Designing a minibinder for a VOC domain-containing protein from Virgisporangium

Target sequence: MTVTRMYPRLVVSDARAAMAFYEKAFGAGVGEVFTDNSGKVVHAEVSFGSAGVIGVKDQGDGDEPVSVIMALEVADPDGVAAAMEAGGATVIYPIDDHEYGRGGRLRDPWGIQWMLMRP

Starting binder sequence: RIIRLEAYLRNDDDPGERKKVVLDFDADSPDAFDEVEEKLKEKLSEDQLENFADSIESVLEAVRRFLENR

Predicted structure:
């Protein structure tokens, strides 16, 4: 038996706002969006191209946000961090030079943490 | 439970040519996947069915994942 696909599903308080933030900050592509009759996002897919996909949904129906640190390898961690801050993210670790390379960590407005690293 | 799907389709060879589709389906139906496939294709011309083939397949795979993991 072999795992054929793996991706996280992020549970947030406002999925459409979060997806717009990810689109702007990460250059991610909002794909398919599934909503119920109340307009709540029950599932959506957000693409990072060949790097993978994530799921995003509104909290509710027994699903609550959980603590997670997502790791992104990006060519321009300074630029991505600036875009995240412009969207309301807070800095956990400022972008700086480390032995492993340039990177840092920020928390988005919905509490998801994003570790940025230059490959 | 009635679910609304919003999705974008693109010409395989001309990504600037795009079409947004919106459709509703009964996610609890045993035929839900077939219902979505039929409704999606009804929104498209014969040329679009040929020219948007990659994104059509991608959308249908997302629907399958949704139905299997809901």
């Amino acid at each position: 038996m072999t795992v054929t696909r793996m991706y996280p599903r992020l549970v947030v308080s406002d999925a459409r706002a979060a997806m717009a933030f990810y689109e702007k900050a990460f250059g991610a592509g909002v794909g398919e969006v599934f909503t119920d009759n109340s307009g709540k996002v029950v599932h959506a897919e957000v693409s990072f191209g060949s790097a993978g996909v994530i799921g995003v949904k509104d909290q509710g129906d027994g699903d609550e946000p959980v603590s997670v640190i997502m790791a992104l390898e990006v060519a321009d961690p300074d630029g991505v961090a600036a875009a995240m801050e412009a969207g309301g993210a807070t800095v956990i670790y400022p972008i700086d030079d480390h032995e492993y390379g340039r990177g840092g960590r920020l928390r988005d407005p919905w509490g998801i943490q994003w570790m940025l690293m230059r490959p | 439970r009635i679910i609304r799907l919003e999705a974008y389709l693109r010409n395989d060879d001309d990504p600037g040519e795009r079409k947004k589709v919106v459709l509703d389906f009964d996610a609890d139906s045993p035929d839900a996947f077939d219902e979505v496939e039929e409704k999606l294709k009804e929104k498209l011309s014969e040329d679009q069915l040929e020219n948007f083939a990659d994104s059509i397949e991608s959308v249908l795979e997302a629907v399958r994942r949704f139905l299997e993991n809901r």

All structures and effects on binding below are predictions, presumably reasonable but computed rather than measured.

1. With threonine in place of Ile3, tyrosine in place of Glu6, lysine in place of Ala7 and asparagine in place of Arg65, the binder was predicted to bind far more loosely than the starting design, which remained the running best. Ile3 had rested against target residues Phe34 to Asp36, while Glu6 and Arg65 had formed salt bridges with target Arg16 and Glu45, respectively. No reliable placement emerged for this candidate, so no one mutation could be blamed.

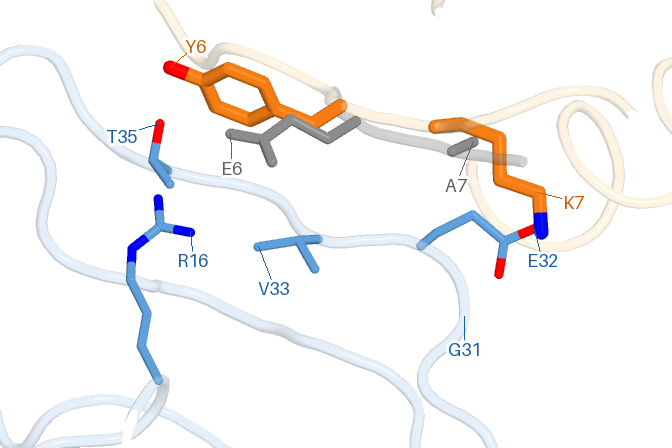
Tyrosine at 6 and lysine at 7 near target Arg16, Glu32 and Val33, with old side chains gray, new ones orange and target residues blue. In every panel, a dashed line is a polar contact in that particular model; some don't hold up in repeat predictions, and the text doesn't count them.

2. Leucine in place of both Ile2 and Glu6 had essentially no effect on predicted binding, and neither was kept. Leu6 gave up the salt bridge to target Arg16 but preserved the backbone hydrogen bond to target Val33, while Leu2 settled against target Asn37. The bridge appeared dispensable in this setting.

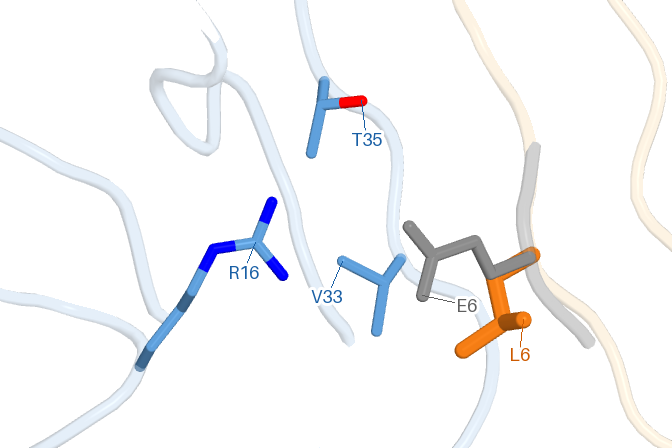
Leucine at 6 with target Arg16, Val33 and Thr35.

3. The complex bearing methionine in place of Leu5, threonine in place of Val59 and serine in place of Ala62 was predicted to be tighter than with the running best. Val59 and Ala62 had offered only hydrocarbon to the carboxylate of target Glu32. Both new hydroxyls hydrogen-bonded to it, and Ser62 also reached target Glu45, plausibly compensating these acids for lost water. Met5 maintained contact with target Phe34. This candidate became the running best.

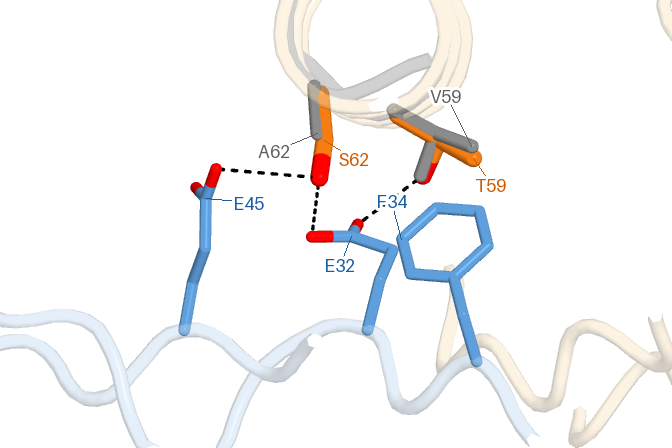
Serine at 62 and threonine at 59 with target Glu32, Phe34 and Glu45.

4. The modeled complex suggested that serine in place of Ala7, proline in place of Asp54 and arginine in place of Ser58 left binding about unchanged. Ser7 added a hydrogen bond to target Glu32, which alanine had only grazed, but Arg58 scarcely reached that acid and Pro54 made no lasting contact. The set was not adopted.

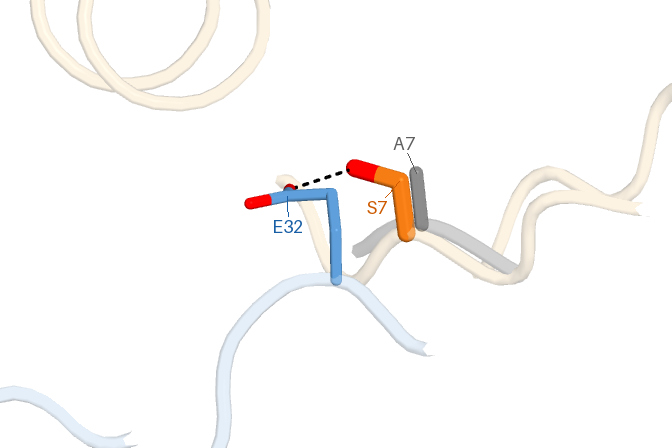
Serine at 7 beside target Glu32.

5. With glycine in place of Arg1, lysine in place of Asp13, valine in place of Phe33 and alanine in place of Thr59, the binder was expected to bind about as before. Arg1's salt bridges to target Asp36 and Asp61 disappeared, as did Thr59's hydrogen bond to target Glu32, so neither seemed essential. Positions 13 and 33 stayed clear of the target. The running best stood.

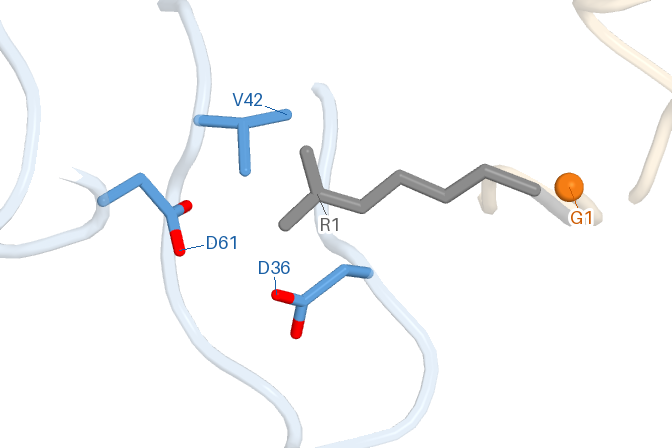
Glycine at 1 with target Asp36, Val42 and Asp61.

6. Serine in place of Ala7, arginine in place of Ser58 and serine in place of Asn69 made little difference to predicted binding. Ser7 again hydrogen-bonded to target Glu32, with Arg58 at the fringe. Position 69 exchanged a hydrogen bond to target Tyr7 for contact with target Arg9, perhaps offsetting any gain. The candidate was set aside.

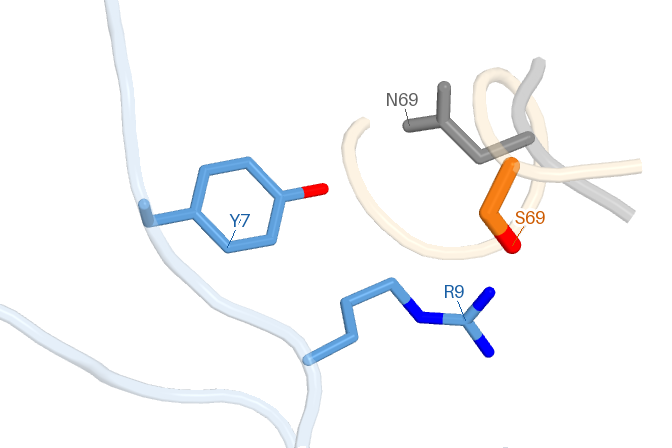
Serine at 69 with target Tyr7 and Arg9.

7. The complex bearing tyrosine in place of Met5, arginine in place of Ser62 and aspartate in place of Arg65 was computed to be looser than with the running best. Arg62 formed salt bridges with target Glu32 and Glu45 but approached the like-charged target Arg5. Asp65 lost all of arginine's contacts, and although Tyr5 lay against target Glu32 and Phe34, Thr59 parted from that acid. The new bridges apparently could not repay these losses, and the candidate was dropped.

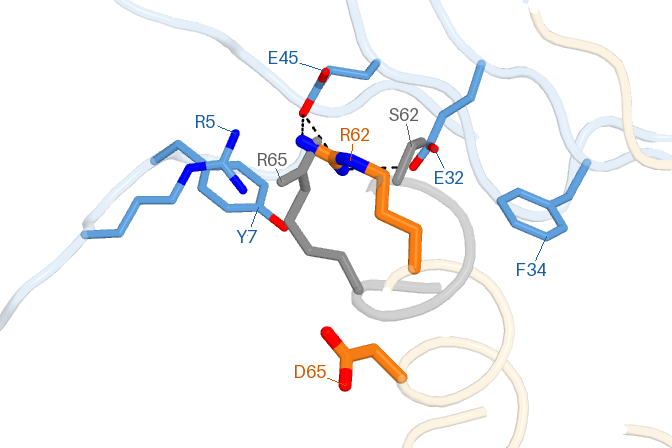
Arginine at 62 and aspartate at 65 with target Arg5, Glu32 and Glu45.

8. The modeled complex suggested that lysine in place of Arg4, proline in place of Ser62 and valine in place of Arg65 greatly loosened binding, so none was kept. Lys4 preserved the backbone hydrogen bond to target Thr35. Pro62, however, lost serine's bonds to target Glu32 and Glu45 and may have distorted the second helix, while Val65 could not replace the salt bridge. Target Glu45 thus lost both polar partners.

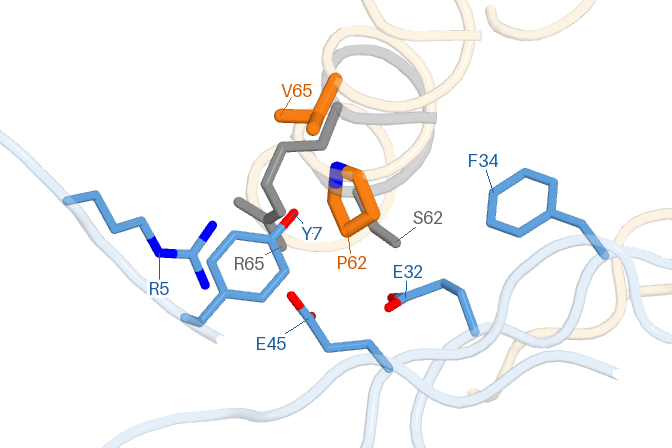
Proline at 62 and valine at 65 with target Tyr7, Glu32 and Glu45.

9. With histidine in place of Ile2, lysine in place of Glu6 and arginine in place of Glu68, the binder was predicted to bind far more loosely, and the running best stood. His2 touched target Asn37. Lys6 lost the bridge to target Arg16, and Arg68 lost a marginal contact with target Arg5. Since leucine had been tolerated at 6, placing positive charges near these arginines was a likelier cause than the missing bridge.

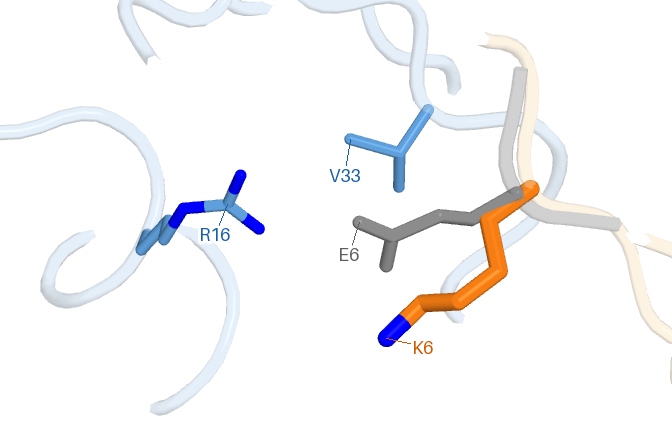
Lysine at 6 with target Arg16 and Val33.

10. Lysine in place of Met5 and tyrosine in place of Glu68 sharply weakened predicted binding and were discarded. The binder had no dependable docked position, leaving no new contacts to interpret. Met5 had lain against target Phe34, where a charged side chain would plausibly be costly to bury, though Tyr68 may have contributed.

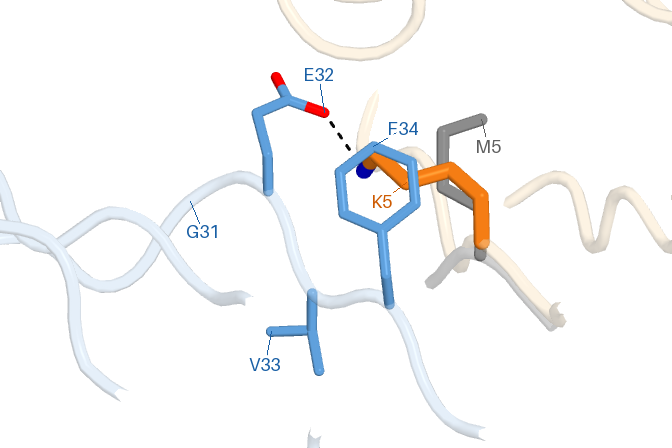
Lysine at 5 with target Glu32, Val33 and Phe34.

11. The complex bearing serine in place of Ala7, arginine in place of Ser58, alanine in place of Thr59 and serine in place of Asn69 was expected to be tighter than with the running best. It differed from candidate 6 only by Ala59. Threonine's hydrogen bond to target Glu32 was gone, but Ser7 supplied one and Arg58 now formed a salt bridge there. Alanine, which had brought no evident gain in candidate 5, perhaps made room for the arginine. All four mutations were carried forward.

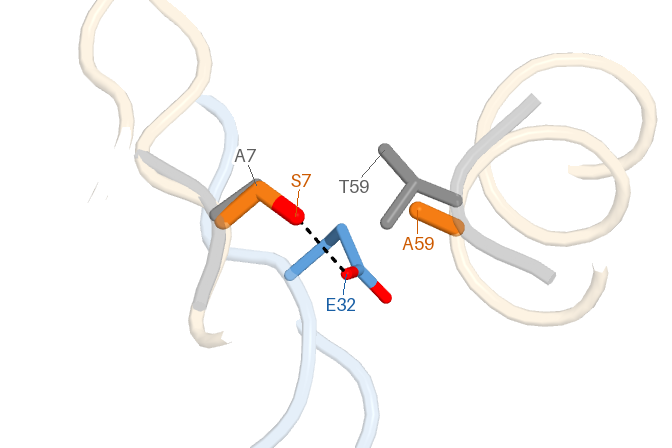
Alanine at 59 and serine at 7 around target Glu32.

12. The modeled complex suggested that threonine in place of Ile2, leucine in place of Arg4, lysine in place of Arg65 and leucine in place of Phe66 loosened binding. Positions 2 and 4 behaved as before, and Lys65 still bridged to target Glu45. Phe66 had spanned target Phe34, Val42 and His43, whereas leucine reached only the first, a plausible source of the loss. The running best was retained.

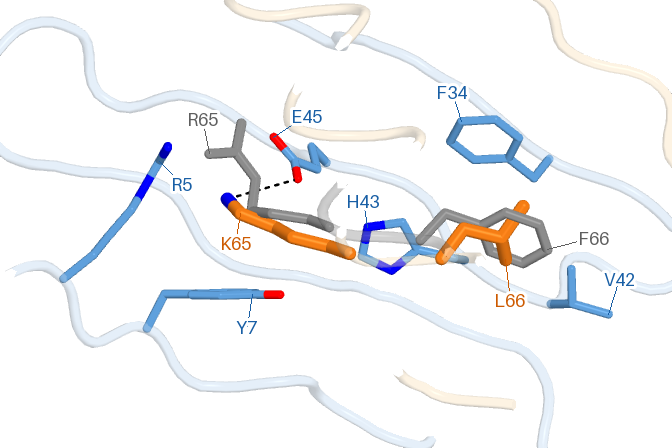
Lysine at 65 and leucine at 66 with target Phe34, Val42, His43 and Glu45.

13. With serine in place of Arg1 and tyrosine in place of Phe52, the binder was predicted to bind more tightly and became the running best. Neither new residue held a steady target contact, and Arg1's bridges to target Asp36 and Asp61 were lost. Elsewhere, binder Tyr8 gained a backbone hydrogen bond to target Gly31, extending the strand pairing. The contacts did not reveal how either mutation might have caused this.

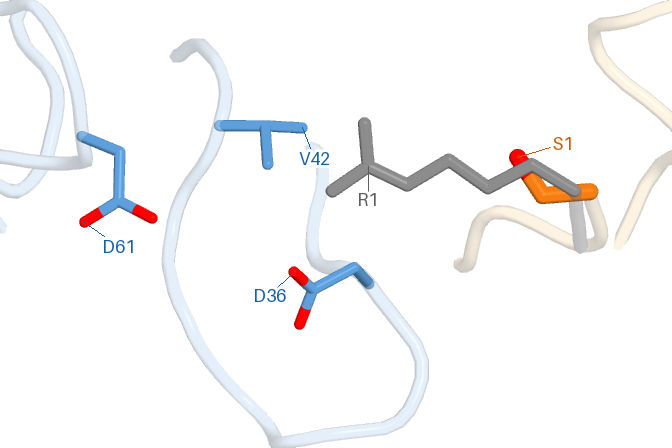
Serine at 1 with target Asp36, Val42 and Asp61.

14. Phenylalanine in place of Tyr8, asparagine in place of Arg10 and alanine in place of Phe66 weakened predicted binding and were not kept. Phe8 lost tyrosine's contact with target Val30 and its backbone bond to target Gly31, and Asn10 drew away from target Gly29. Ala66 still touched target Phe34 and His43 but missed Val42. Either the shorter pairing or the thinner packing could have been responsible.

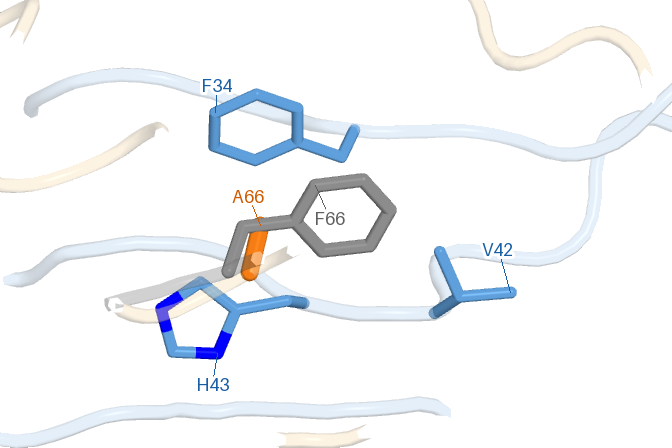
Alanine at 66 with target Phe34, Val42 and His43.

15. The complex bearing lysine in place of both Arg65 and Glu68 was predicted to be looser than with the running best, which stood. Lys65 kept the bridge to target Glu45 but not arginine's packing against that residue and target Tyr7, perhaps for want of the flat guanidinium group. Lys68 forfeited the salt bridge that glutamate had by then formed with target Arg5. Binder Tyr8 also disengaged.

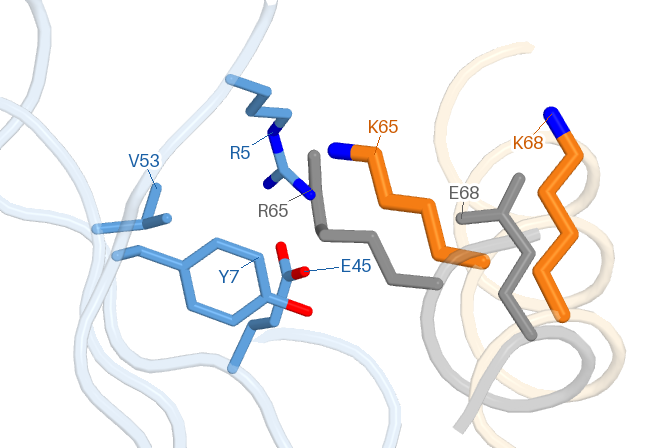
Lysines at 65 and 68 with target Arg5, Tyr7 and Glu45.

16. The modeled complex suggested that glutamine in place of both Met5 and Arg18, lysine in place of Arg65 and tryptophan in place of Phe66 loosened binding. Trp66 preserved phenylalanine's contacts, and Gln18 lay outside the interface. Gln5 gained a hydrogen bond to target Glu32 as Ser62 lost one. Lys65 lost its packing and its bridge to target Glu45 yet stayed near target Arg5, probably leaving repulsion uncompensated. The candidate was dropped.

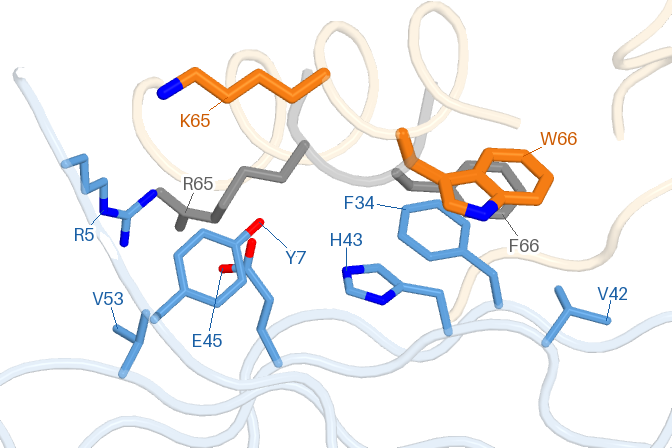
Tryptophan at 66 and lysine at 65 with target Arg5, Phe34, His43 and Glu45.

17. With phenylalanine in place of Ile2, threonine in place of Ser7, aspartate in place of Tyr8 and tryptophan in place of Leu9, the binder was expected to bind far more loosely, and none was adopted. Phe2 remained peripheral, and both Thr7 and Trp9 hydrogen-bonded to target Glu32. Asp8, a poor strand former, lost tyrosine's hold on target Val30 and Gly31. This may have mattered, although the contacts hardly explained so large a drop.

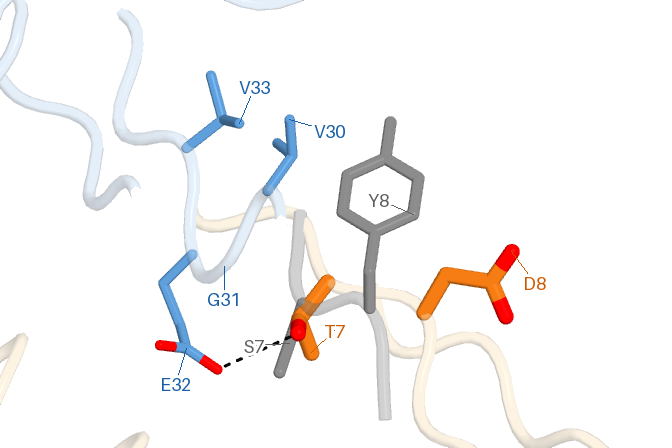
Threonine at 7 and aspartate at 8 with target Val30, Gly31 and Glu32.

18. Tyrosine in place of Arg4 and valine in place of Ala59 weakened predicted binding. Tyr4 added contacts with target Asp36 and Asn37, including a hydrogen bond to the latter, and Val59 still touched target Glu32. At the strand's other end, however, binder Tyr8 left target Val30 and Gly31, so a gain at one end may have cost more at the other. The running best stood.

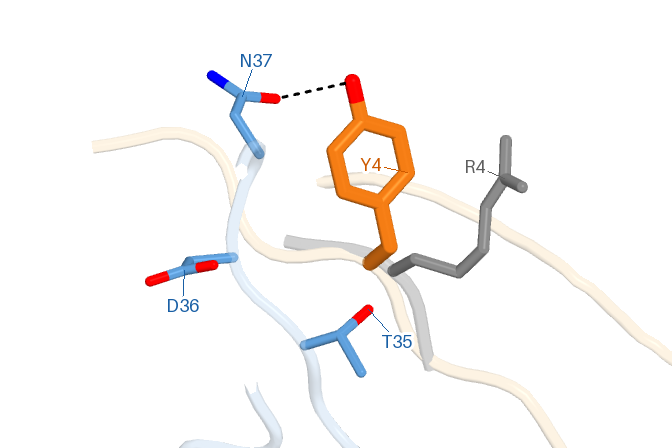
Tyrosine at 4 with target Thr35, Asp36 and Asn37.

19. The complex bearing glutamine in place of Glu6 and proline in place of Ala59 was computed to be looser than with the running best and was not adopted. Gln6 kept the backbone bond to target Val33 but lost the bridge to target Arg16, and binder Tyr8 again detached. Given the earlier tolerance of leucine at 6, helix strain from Pro59 was a plausible cause, though that residue still touched target Glu32.

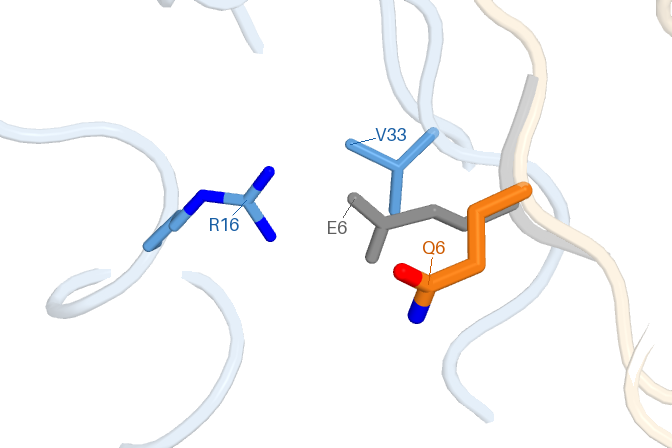
Glutamine at 6 with target Arg16 and Val33.

Candidate 13, which included the mutations of candidates 3 and 11, was the best overall. It had a confidently modeled interface and was predicted to bind far better than the starting design.

Final binder sequence: SIIRMESYLRNDDDPGERKKVVLDFDADSPDAFDEVEEKLKEKLSEDQLENYADSIERALESVRRFLESR

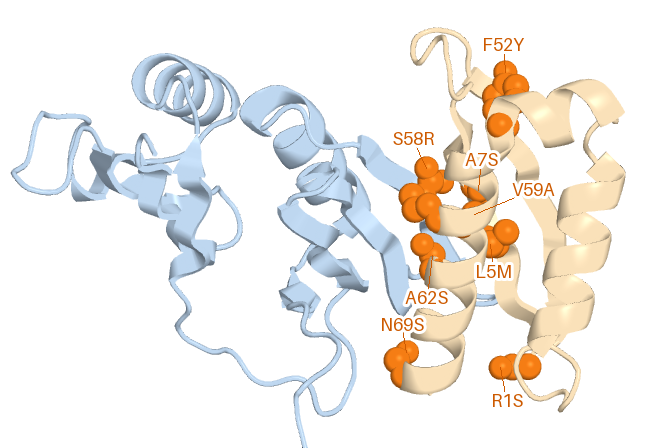
The final complex, with the target pale blue, the binder pale orange and side chains differing from the start as orange spheres.

The predictions favored a binder whose first strand paired, through the backbone of positions 4, 6 and 8, with target Thr35, Val33 and Gly31, with Tyr8 also covering target Val30. Around target Phe34 they favored the nonpolar binder residues Ile3, Met5, Phe25 and Val63, and an aromatic ring at 66 that also reached target Val42 and His43. Target Glu32 was best served by small hydroxyl side chains at 7 and 62 and by arginine at 58 beside alanine at 59. Target Glu45 paired with Ser62 and Arg65, and glutamates at 6 and 68 faced target Arg16 and Arg5, whereas position 1 needed no salt bridge.

The predictions disfavored positive charge at 5, 6 or 68, proline at 59 or 62, a smaller residue at 66, and any tested replacement of Tyr8 or Arg65. Since every candidate combined mutations, these preferences remained inferences.